# Substitutions in a minibinder against serine acetyltransferase

The target is serine acetyltransferase from Bacteroidota.

Target sequence: MRKCQKGGVFKFFWMILLRWCMFKTGIQIPYQTTIGEGLYIAHFGNIIINPGAKIGKNFTIAAGALVGFTLGKRIGHPTIGDNVRMCTNSMVIGKVTIGNNVLIAPGAFCNFDVPDNCIVIGNPGTIIQRTSSPTAKYNGAFVVENYQC

Starting binder sequence: SEEEREEFNRVMRQTSILLMSLVKKGLVSEKEVDAIFEMGIKMVEAVEGAEENEKVLLQAYKEFREFAKSQQ

The two are predicted to dock like this:
């Protein structure tokens, strides 16, 4: 009887469930956020992802991390590429472009564009360029050169 | 559309991950999550043209059961 909206009712049910789960866990991944396949939450805890963010494939994010909007110098929300890992308590805010194969180290603060194959460390953040992906050896465990969480 | 399908797949993946977190914290039982997935499967079976959404839901449920076994 309510089949005429094909996936609409089913989608609505799951959106309400997602909102409830976000409330109960403190993990905010709104349905509006465009996230590619392969999303992995390395550690459960408070995680905030802005609904306007655009995130590529194989994104990994850990407890205390923030992908945020800013009203500051770079007004807007981030665009994040493929194979990016945001470690515990890391932050990416504002209208910035994070390339592919980027590691945002624990506690790092990033409000600037980051090229492919980089590590961002520190607060304020500093880019460390690599010749290859710092996230390439990820297989469900968080293993990076000197940045194991 | 392809964009709508991807959005919905994200909703299911994200919800499944968060349900595992709730089970790990003891806020929701494994049986309650089973009931949620079973109800979702019945709903998607009633929707014509939702075969891909059903695949994603079944995969998420399989992952949840594997997670539940690892908690024993």
């Amino acid at each position: 009887m309510r089949k005429c909206q094909k996936g609409g009712v089913f989608k609505f049910f799951w959106m309400i469930l997602l909102r409830w789960c976000m409330f109960k866990t403190g993990i905010q991944i709104p349905y509006q956020t465009t996230i590619g396949e392969g999303l992995y939450i390395a550690h459960f805890g408070n995680i905030i992802i802005n609904p306007g963010a655009k995130i590529g494939k194989n994104f990994t994010i850990a407890a205390g991390a923030l992908v945020g909007f800013t009203l500051g110098k770079r007004i807007g929300h981030p665009t994040i590429g493929d194979n990016v890992r945001m470690c515990t308590n890391s932050m990416v805010i504002g209208k910035v472009t994070i390339g592919n194969n980027v590691l945002i180290a624990p506690g790092a603060f990033c409000n600037f564009d980051v090229p492919d194959n980089c590590i961002v460390i520190g607060n304020p953040g500093t880019i460390i360029q690599r010749t290859s992906s710092p996230t390439a050896k990820y297989n469900g465990a968080f293993v990076v050169e000197n940045y194991q969480c | 559309s392809e964009e709508e399908r991807e959005e919905f797949n994200r909703v299911m993946r994200q919800t499944s991950i968060l349900l595992m977190s709730l089970v790990k914290k003891g806020l929701v039982s494994e049986k309650e999550v089973d009931a949620i997935f079973e109800m979702g499967i019945k709903m998607v079976e009633a929707v014509e043209g939702a075969e891909e959404n059903e695949k994603v839901l079944l995969q998420a449920y399989k992952e949840f059961r594997e997670f539940a076994k690892s908690q024993q």

All structures and outcomes here are computed rather than measured, and come from predicting each complex and scoring its interface.

## Trial 1: Q14N

The starting design is the first reference. Its Gln14, in helix 1, rests against target Ile29. Shortening it to asparagine brings a large predicted gain.

Asn14 hydrogen-bonds to the backbone of target Ile29 and Pro30 and also touches target Leu18. With one methylene fewer, the amide probably sits at a better distance from that loop. This variant becomes the reference.

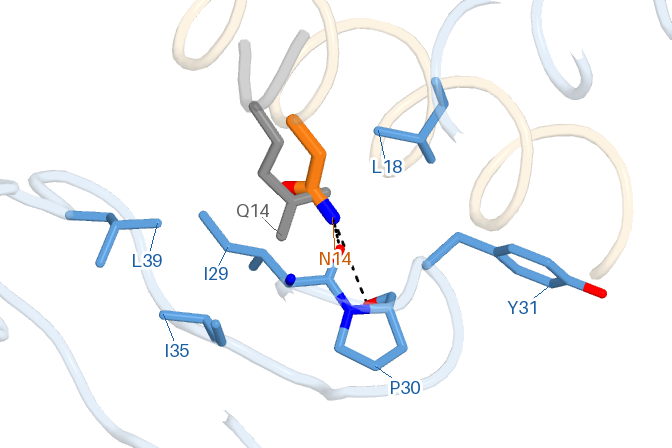
Q14N near target Leu18, Ile29 and Pro30, with the old side chain gray, the new one orange and target residues blue. Throughout, dashed lines are the polar contacts of just the one model drawn; some don't hold up in repeat predictions, and the text doesn't count them.

## Trial 2: F8M

Binder Phe8, in helix 1, lies against target Phe10 and Trp14. With methionine in its place, the modelled interface improves.

Met8 keeps both aromatic partners and also reaches target Lys11. A flexible hydrophobic chain may follow this helical surface better than a rigid ring. F8M is carried forward.

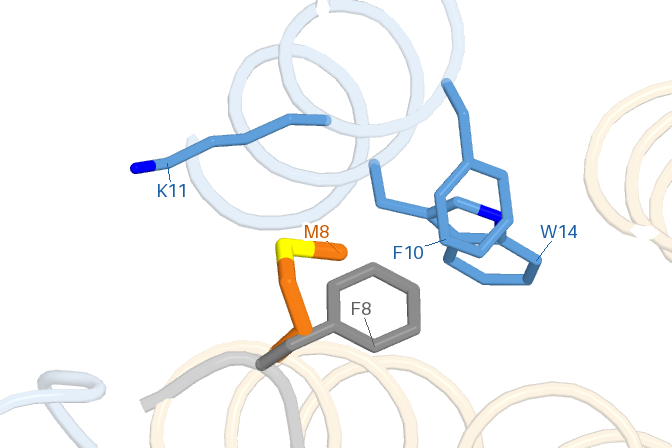
F8M beside target Phe10, Lys11 and Trp14.

## Trial 3: M43F and N53E

In the binder, Met43 of helix 2 contacts target Phe10 and Phe13, while Asn53 of helix 3 only grazes that Phe10. The variant with phenylalanine and glutamate at these positions ranks lower.

The binder shifts, leaving its Phe43 just brushing target Val9 and its Glu53 against target Phe10. Lost methionine packing or a charge beside a nonpolar ring could be responsible, but the trial cannot separate them. Neither substitution is kept.

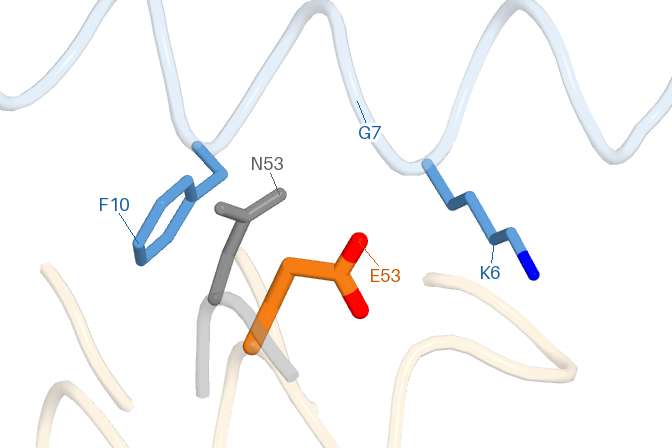
N53E near target Lys6, Gly7 and Phe10, with the old binder laid onto the new pose.

## Trial 4: N14Q and E48L

Binder Asn14, hydrogen-bonded to the backbone of target Ile29, returns to glutamine. Binder Glu48, a loop residue salt-bridged to target Lys3, becomes leucine. The pair is far inferior by the score.

In a shifted pose, Gln14 bonds to the backbone of target Thr33 instead, and Leu48 meets target Lys6. Trial 1 suggests that the longer amide explains part of the loss, though the missing salt bridge may contribute. The reference stands.

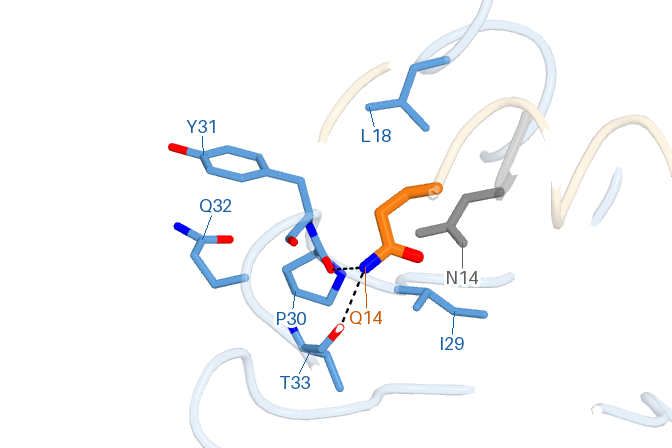
N14Q with target Leu18 and the stretch from Ile29 to Thr33.

## Trial 5: V11L

Val11, in binder helix 1, nestles among target Trp14, Met15, Leu18 and Tyr31. Enlarging it to leucine gives a predicted loss.

Leu11 has the same partners, so the contacts do not explain the result. The site may simply fit the smaller valine better, and valine stays.

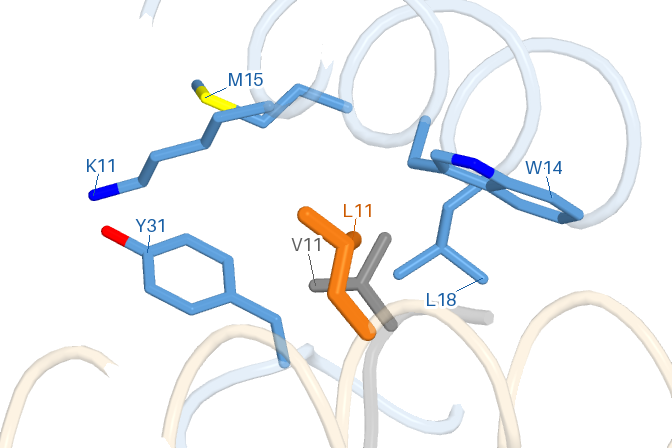
V11L among target Trp14, Met15, Leu18 and Tyr31.

## Trial 6: R13N

From helix 1, binder Arg13 hydrogen-bonds to the backbone of target Ile35 and Gly36. When asparagine replaces it, the modelled interface deteriorates.

Asn13 retains only the bond to Ile35. The pose also moves, and binder Asn14 trades its bond to target Ile29 for one to Thr33. Arginine's reach and multiple donors probably help hold the helix in register with the loop, and it is retained.

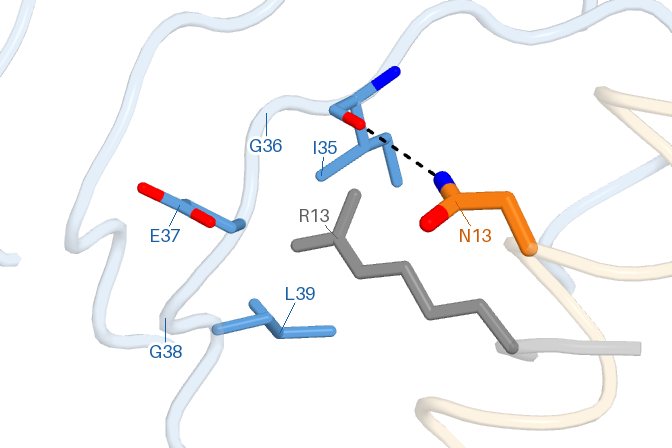
R13N beside the target loop from Ile35 to Leu39.

## Trial 7: L18I

Binder Leu18, in helix 1, sits against target Cys21, Met22 and Ile27. The variant carrying its isomer, isoleucine, ranks far lower.

Ile18 still touches target Cys21 and Ile27 but exchanges Met22 for Thr25. Since size and hydrophobicity hardly change, branching next to the backbone is the likely difficulty. The reference keeps leucine.

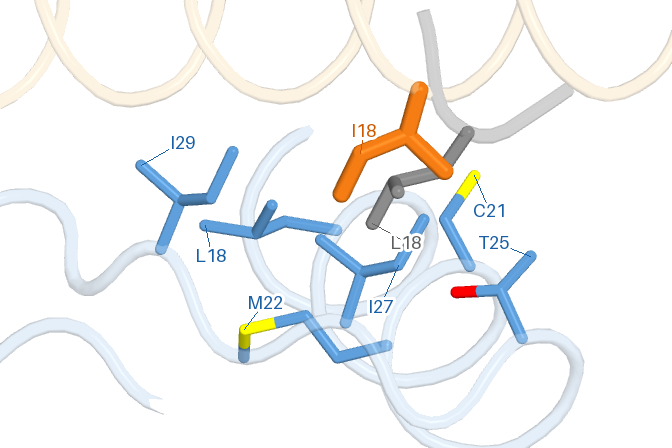
L18I among target Cys21, Met22, Thr25 and Ile27.

## Trial 8: S21I and A46E

Binder Ser21, in helix 1, touches target Phe44, and binder Ala46, in helix 2, makes only glancing contact with target Lys6. Changing them to isoleucine and glutamate yields a design that is superior by the score.

Ile21 spans target Ile27, Ile41 and Phe44, while Glu46 forms a salt bridge with target Lys6. Binder Leu18 also gains target Thr25 and Ile29 as neighbours. Covering a hydrophobic patch and pairing charges are both plausible benefits, and this trial isolates neither. Both substitutions enter the reference.

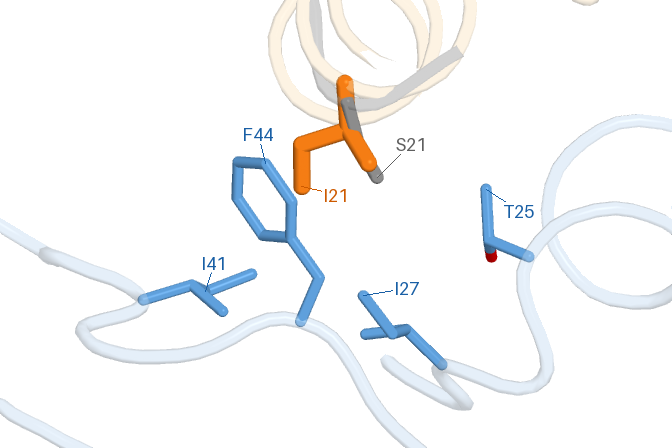
S21I with target Thr25, Ile27, Ile41 and Phe44.

## Trial 9: L19K and F37A

Leu19 of binder helix 1 contacts target Cys21, and Phe37 of binder helix 2 contacts target Trp14. Replacing them with lysine and alanine causes a large predicted loss.

The binder can no longer be placed reliably, so no new contacts can be read. A charge facing a nonpolar surface and the removal of a large ring could each disturb the interface or the binder's own fold. Both are discarded.

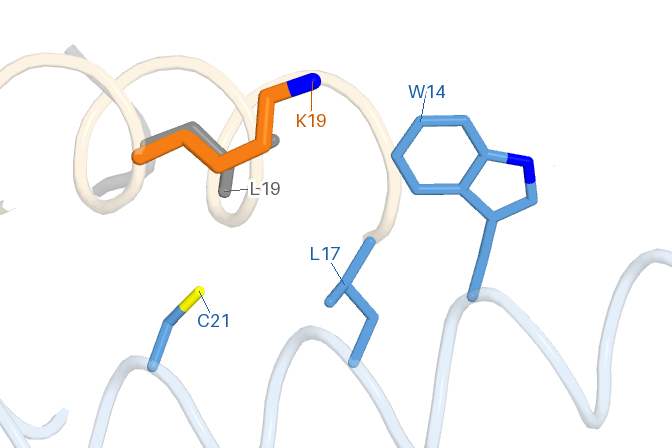
L19K with target Trp14, Leu17 and Cys21.

## Trial 10: I21W

Binder Ile21 covers target Ile27, Ile41 and Phe44. With tryptophan there, the modelled interface deteriorates sharply.

Trp21 keeps target Ile41 and Phe44 and extends to Tyr40 and Phe142, but leaves Ile27. The ring is probably too bulky to settle where isoleucine does, showing that a longer reach need not mean a better fit. Isoleucine stays.

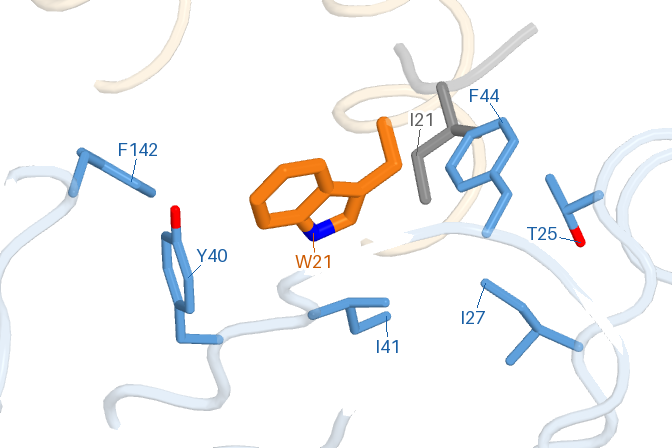
I21W with target Ile27, Tyr40, Ile41, Phe44 and Phe142.

## Trial 11: N14D and E48L

In the current reference, binder Asn14 bonds to the backbone of target Ile29 and Pro30, and binder Glu48 touches target Lys3. With aspartate and leucine in their places, the design ranks far lower.

Asp14 remains beside target Ile29 without those hydrogen bonds. Leu48 moves to target Val9 and Phe10, and binder Glu46 loses its salt bridge. A carboxylate cannot donate hydrogen bonds to backbone carbonyls, which is a likely cause, although E48L may share the blame. Neither is adopted.

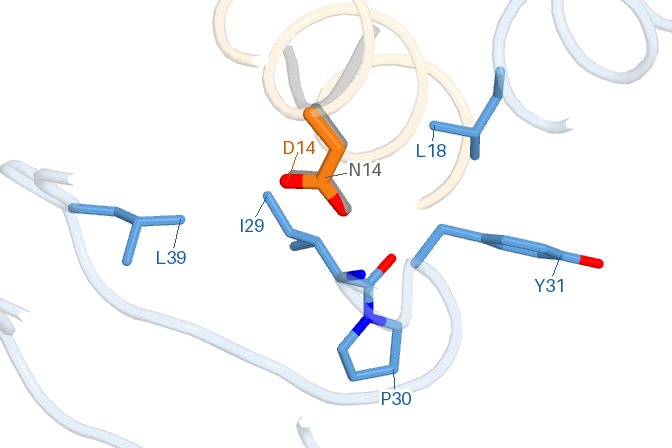
N14D near target Leu18, Ile29, Pro30 and Tyr31.

## Trial 12: E46F

Binder Glu46 pairs with the charge of target Lys6. Substituting phenylalanine leaves the score about level.

Phe46 finds no consistent partner on the target. The salt bridge thus seems dispensable, which points indirectly to S21I as the more useful substitution in trial 8. The reference is unchanged.

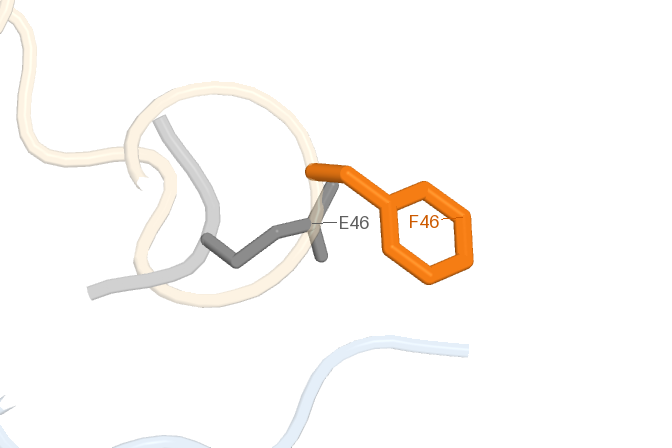
E46F with the old binder laid onto the new pose and no target residue close enough to be drawn.

## Trial 13: E48A

Glu48, in a binder loop, leans on target Lys3. Trimming it to alanine produces no clear predicted gain or loss.

Ala48 still touches that lysine, suggesting that this position needs neither length nor charge. The substitution is not carried forward.

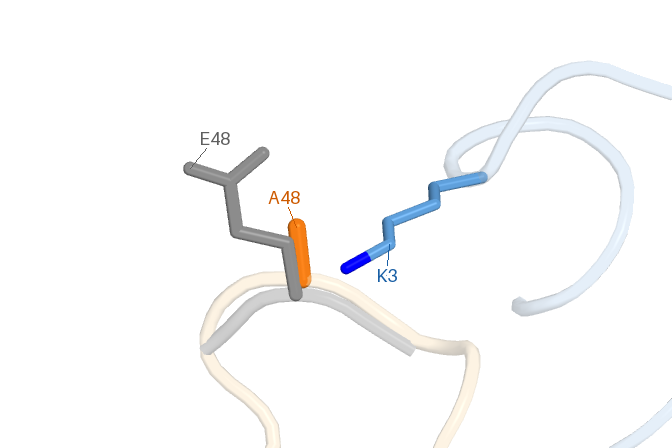
E48A beside target Lys3.

## Trial 14: L18Y

Binder Leu18 is now surrounded by target Cys21, Met22, Thr25, Ile27 and Ile29. The tyrosine variant is far inferior by the score.

Tyr18 adds hydrogen bonds to the backbone of target Ile27 and Ile29. However, binder Arg10 and Arg13 lose their bonds to the backbone of target Tyr31 and Ile35, respectively. Making room for the ring probably costs more along the helix than it earns locally. Leucine remains.

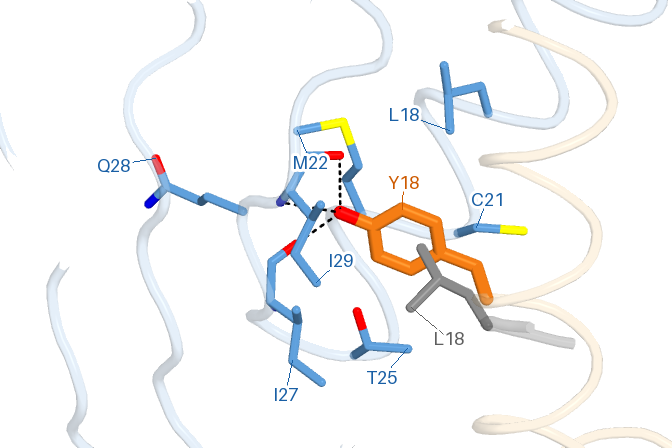
L18Y among target Cys21, Met22, Thr25, Ile27 and Ile29.

## Trial 15: M39H

Met39, in binder helix 2, lies against target Phe13. With histidine there, the design ranks about the same.

His39 preserves the contact, so this spot appears to tolerate a more polar side chain of similar size. The reference keeps methionine.

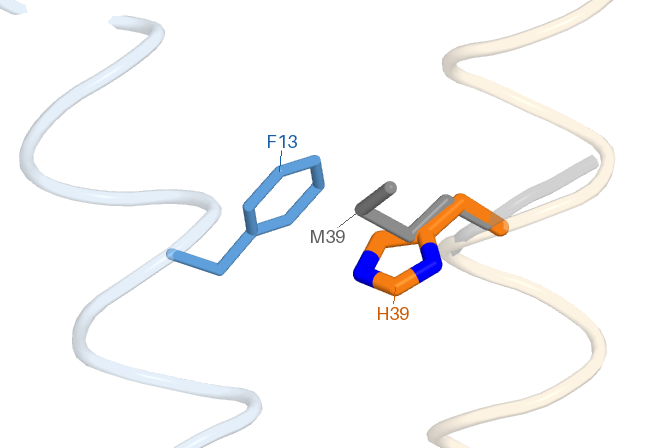
M39H beside target Phe13.

## Trial 16: I21Q

Binder Ile21, in contact with target Ile27, Ile41 and Phe44, is changed to glutamine. The result is a predicted loss.

Gln21 touches target Ile41 and bonds to its backbone, but gives up Ile27 and Phe44. The hydrogen bond apparently does not repay the lost hydrophobic cover, and the variant is set aside.

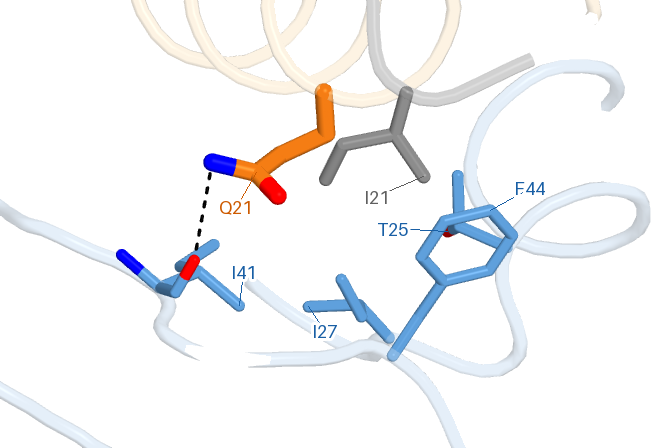
I21Q with target Thr25, Ile27, Ile41 and Phe44.

## Trial 17: L18V

Valine replaces binder Leu18, which bridges target helix residues Cys21, Met22 and Thr25 and target loop residues Ile27 and Ile29. The modelled interface deteriorates greatly.

Val18 reaches only target Cys21 and Thr25. It is shorter than leucine and, like isoleucine, branches next to the backbone, so it probably cannot fill the pocket. The reference stands.

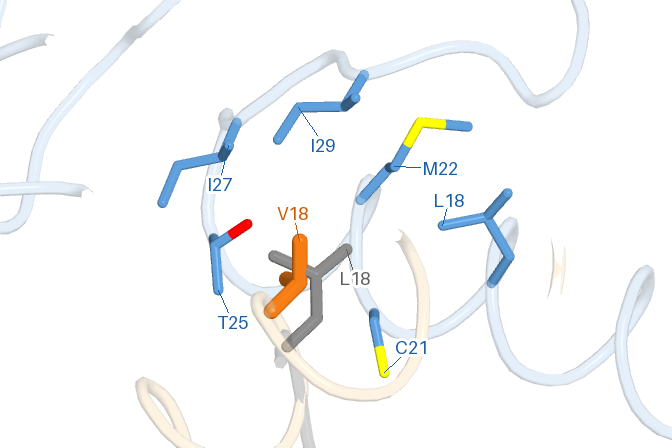
L18V among target Cys21, Met22, Thr25, Ile27 and Ile29.

## Trial 18: V28L

Val28, in the loop after binder helix 1, touches target Trp20. The leucine variant is inferior by the score.

Leu28 meets the same tryptophan, while binder Ile36 loses contact with target Leu17. The extra bulk may nudge helix 2 away, though the contacts offer little evidence. Valine is retained.

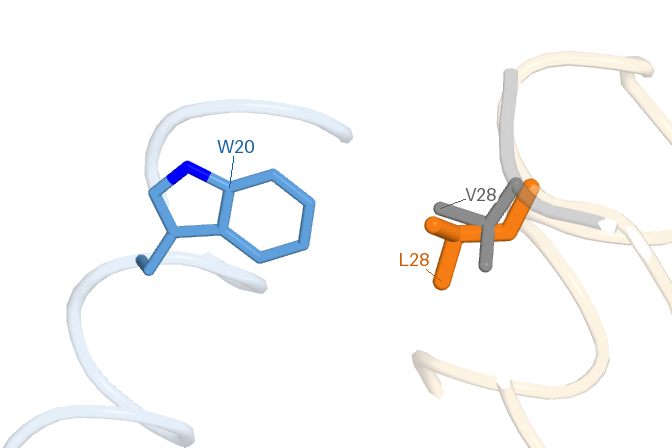
V28L beside target Trp20.

## Trial 19: E46Y

Binder Glu46, salt-bridged to target Lys6, becomes tyrosine. The ranking is essentially unchanged.

Tyr46 rests against target Lys3 instead. As with phenylalanine, giving up the charge pair seems to cost little, perhaps because it lies at the rim, where water weakens such interactions. The reference keeps glutamate.

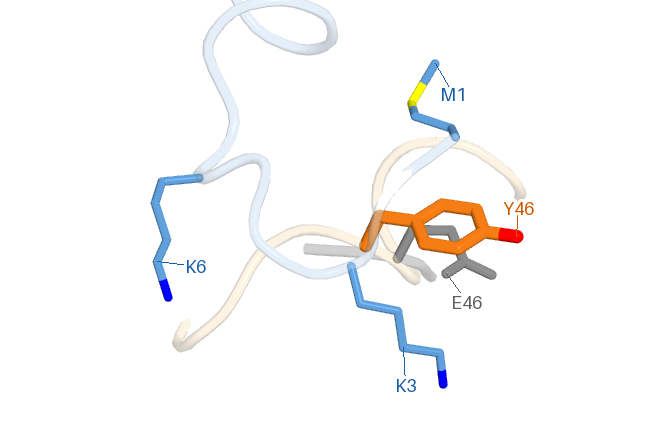
E46Y near target Met1, Lys3 and Lys6.

## The resulting design

The best design overall is the reference from trial 8, carrying F8M, Q14N, S21I and A46E. It ranks far higher than the start, and its interface is predicted with confidence.

Final binder sequence: SEEEREEMNRVMRNTSILLMILVKKGLVSEKEVDAIFEMGIKMVEEVEGAEENEKVLLQAYKEFREFAKSQQ

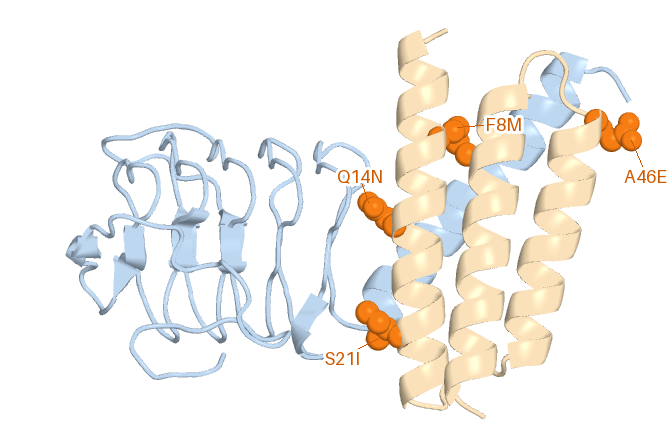
The final complex, with the target pale blue, the binder pale orange and side chains that differ from the start as orange spheres.

## What this target wants from a binder

The predictions favor a binder whose first helix sets closely fitted hydrophobic side chains against the target's helix and offers hydrogen bonds to the adjoining loop backbone. For those bonds, they prefer asparagine to glutamine at binder position 14, facing target Ile29 and Pro30, and arginine to asparagine at position 13, facing target Ile35 and Gly36.

Among the hydrophobic positions, shape matters. Binder position 18 favors leucine, with large predicted losses for isoleucine, valine and tyrosine. Position 21 favors a medium aliphatic side chain, isoleucine, over target Ile27, Ile41 and Phe44. Flexible methionine suits position 8, and valine ranks above leucine at 11 and 28. Binder Leu19, Phe37 and Met43 seem worth keeping, although each is tested only alongside another substitution.

There is more freedom at binder positions 39, 46 and 48, where the single substitutions tried make little difference. Elsewhere, the predictions argue against adding bulk to fitted sites, trading hydrophobic cover for a polar group, or giving up the hydrogen bonds to the target's loop.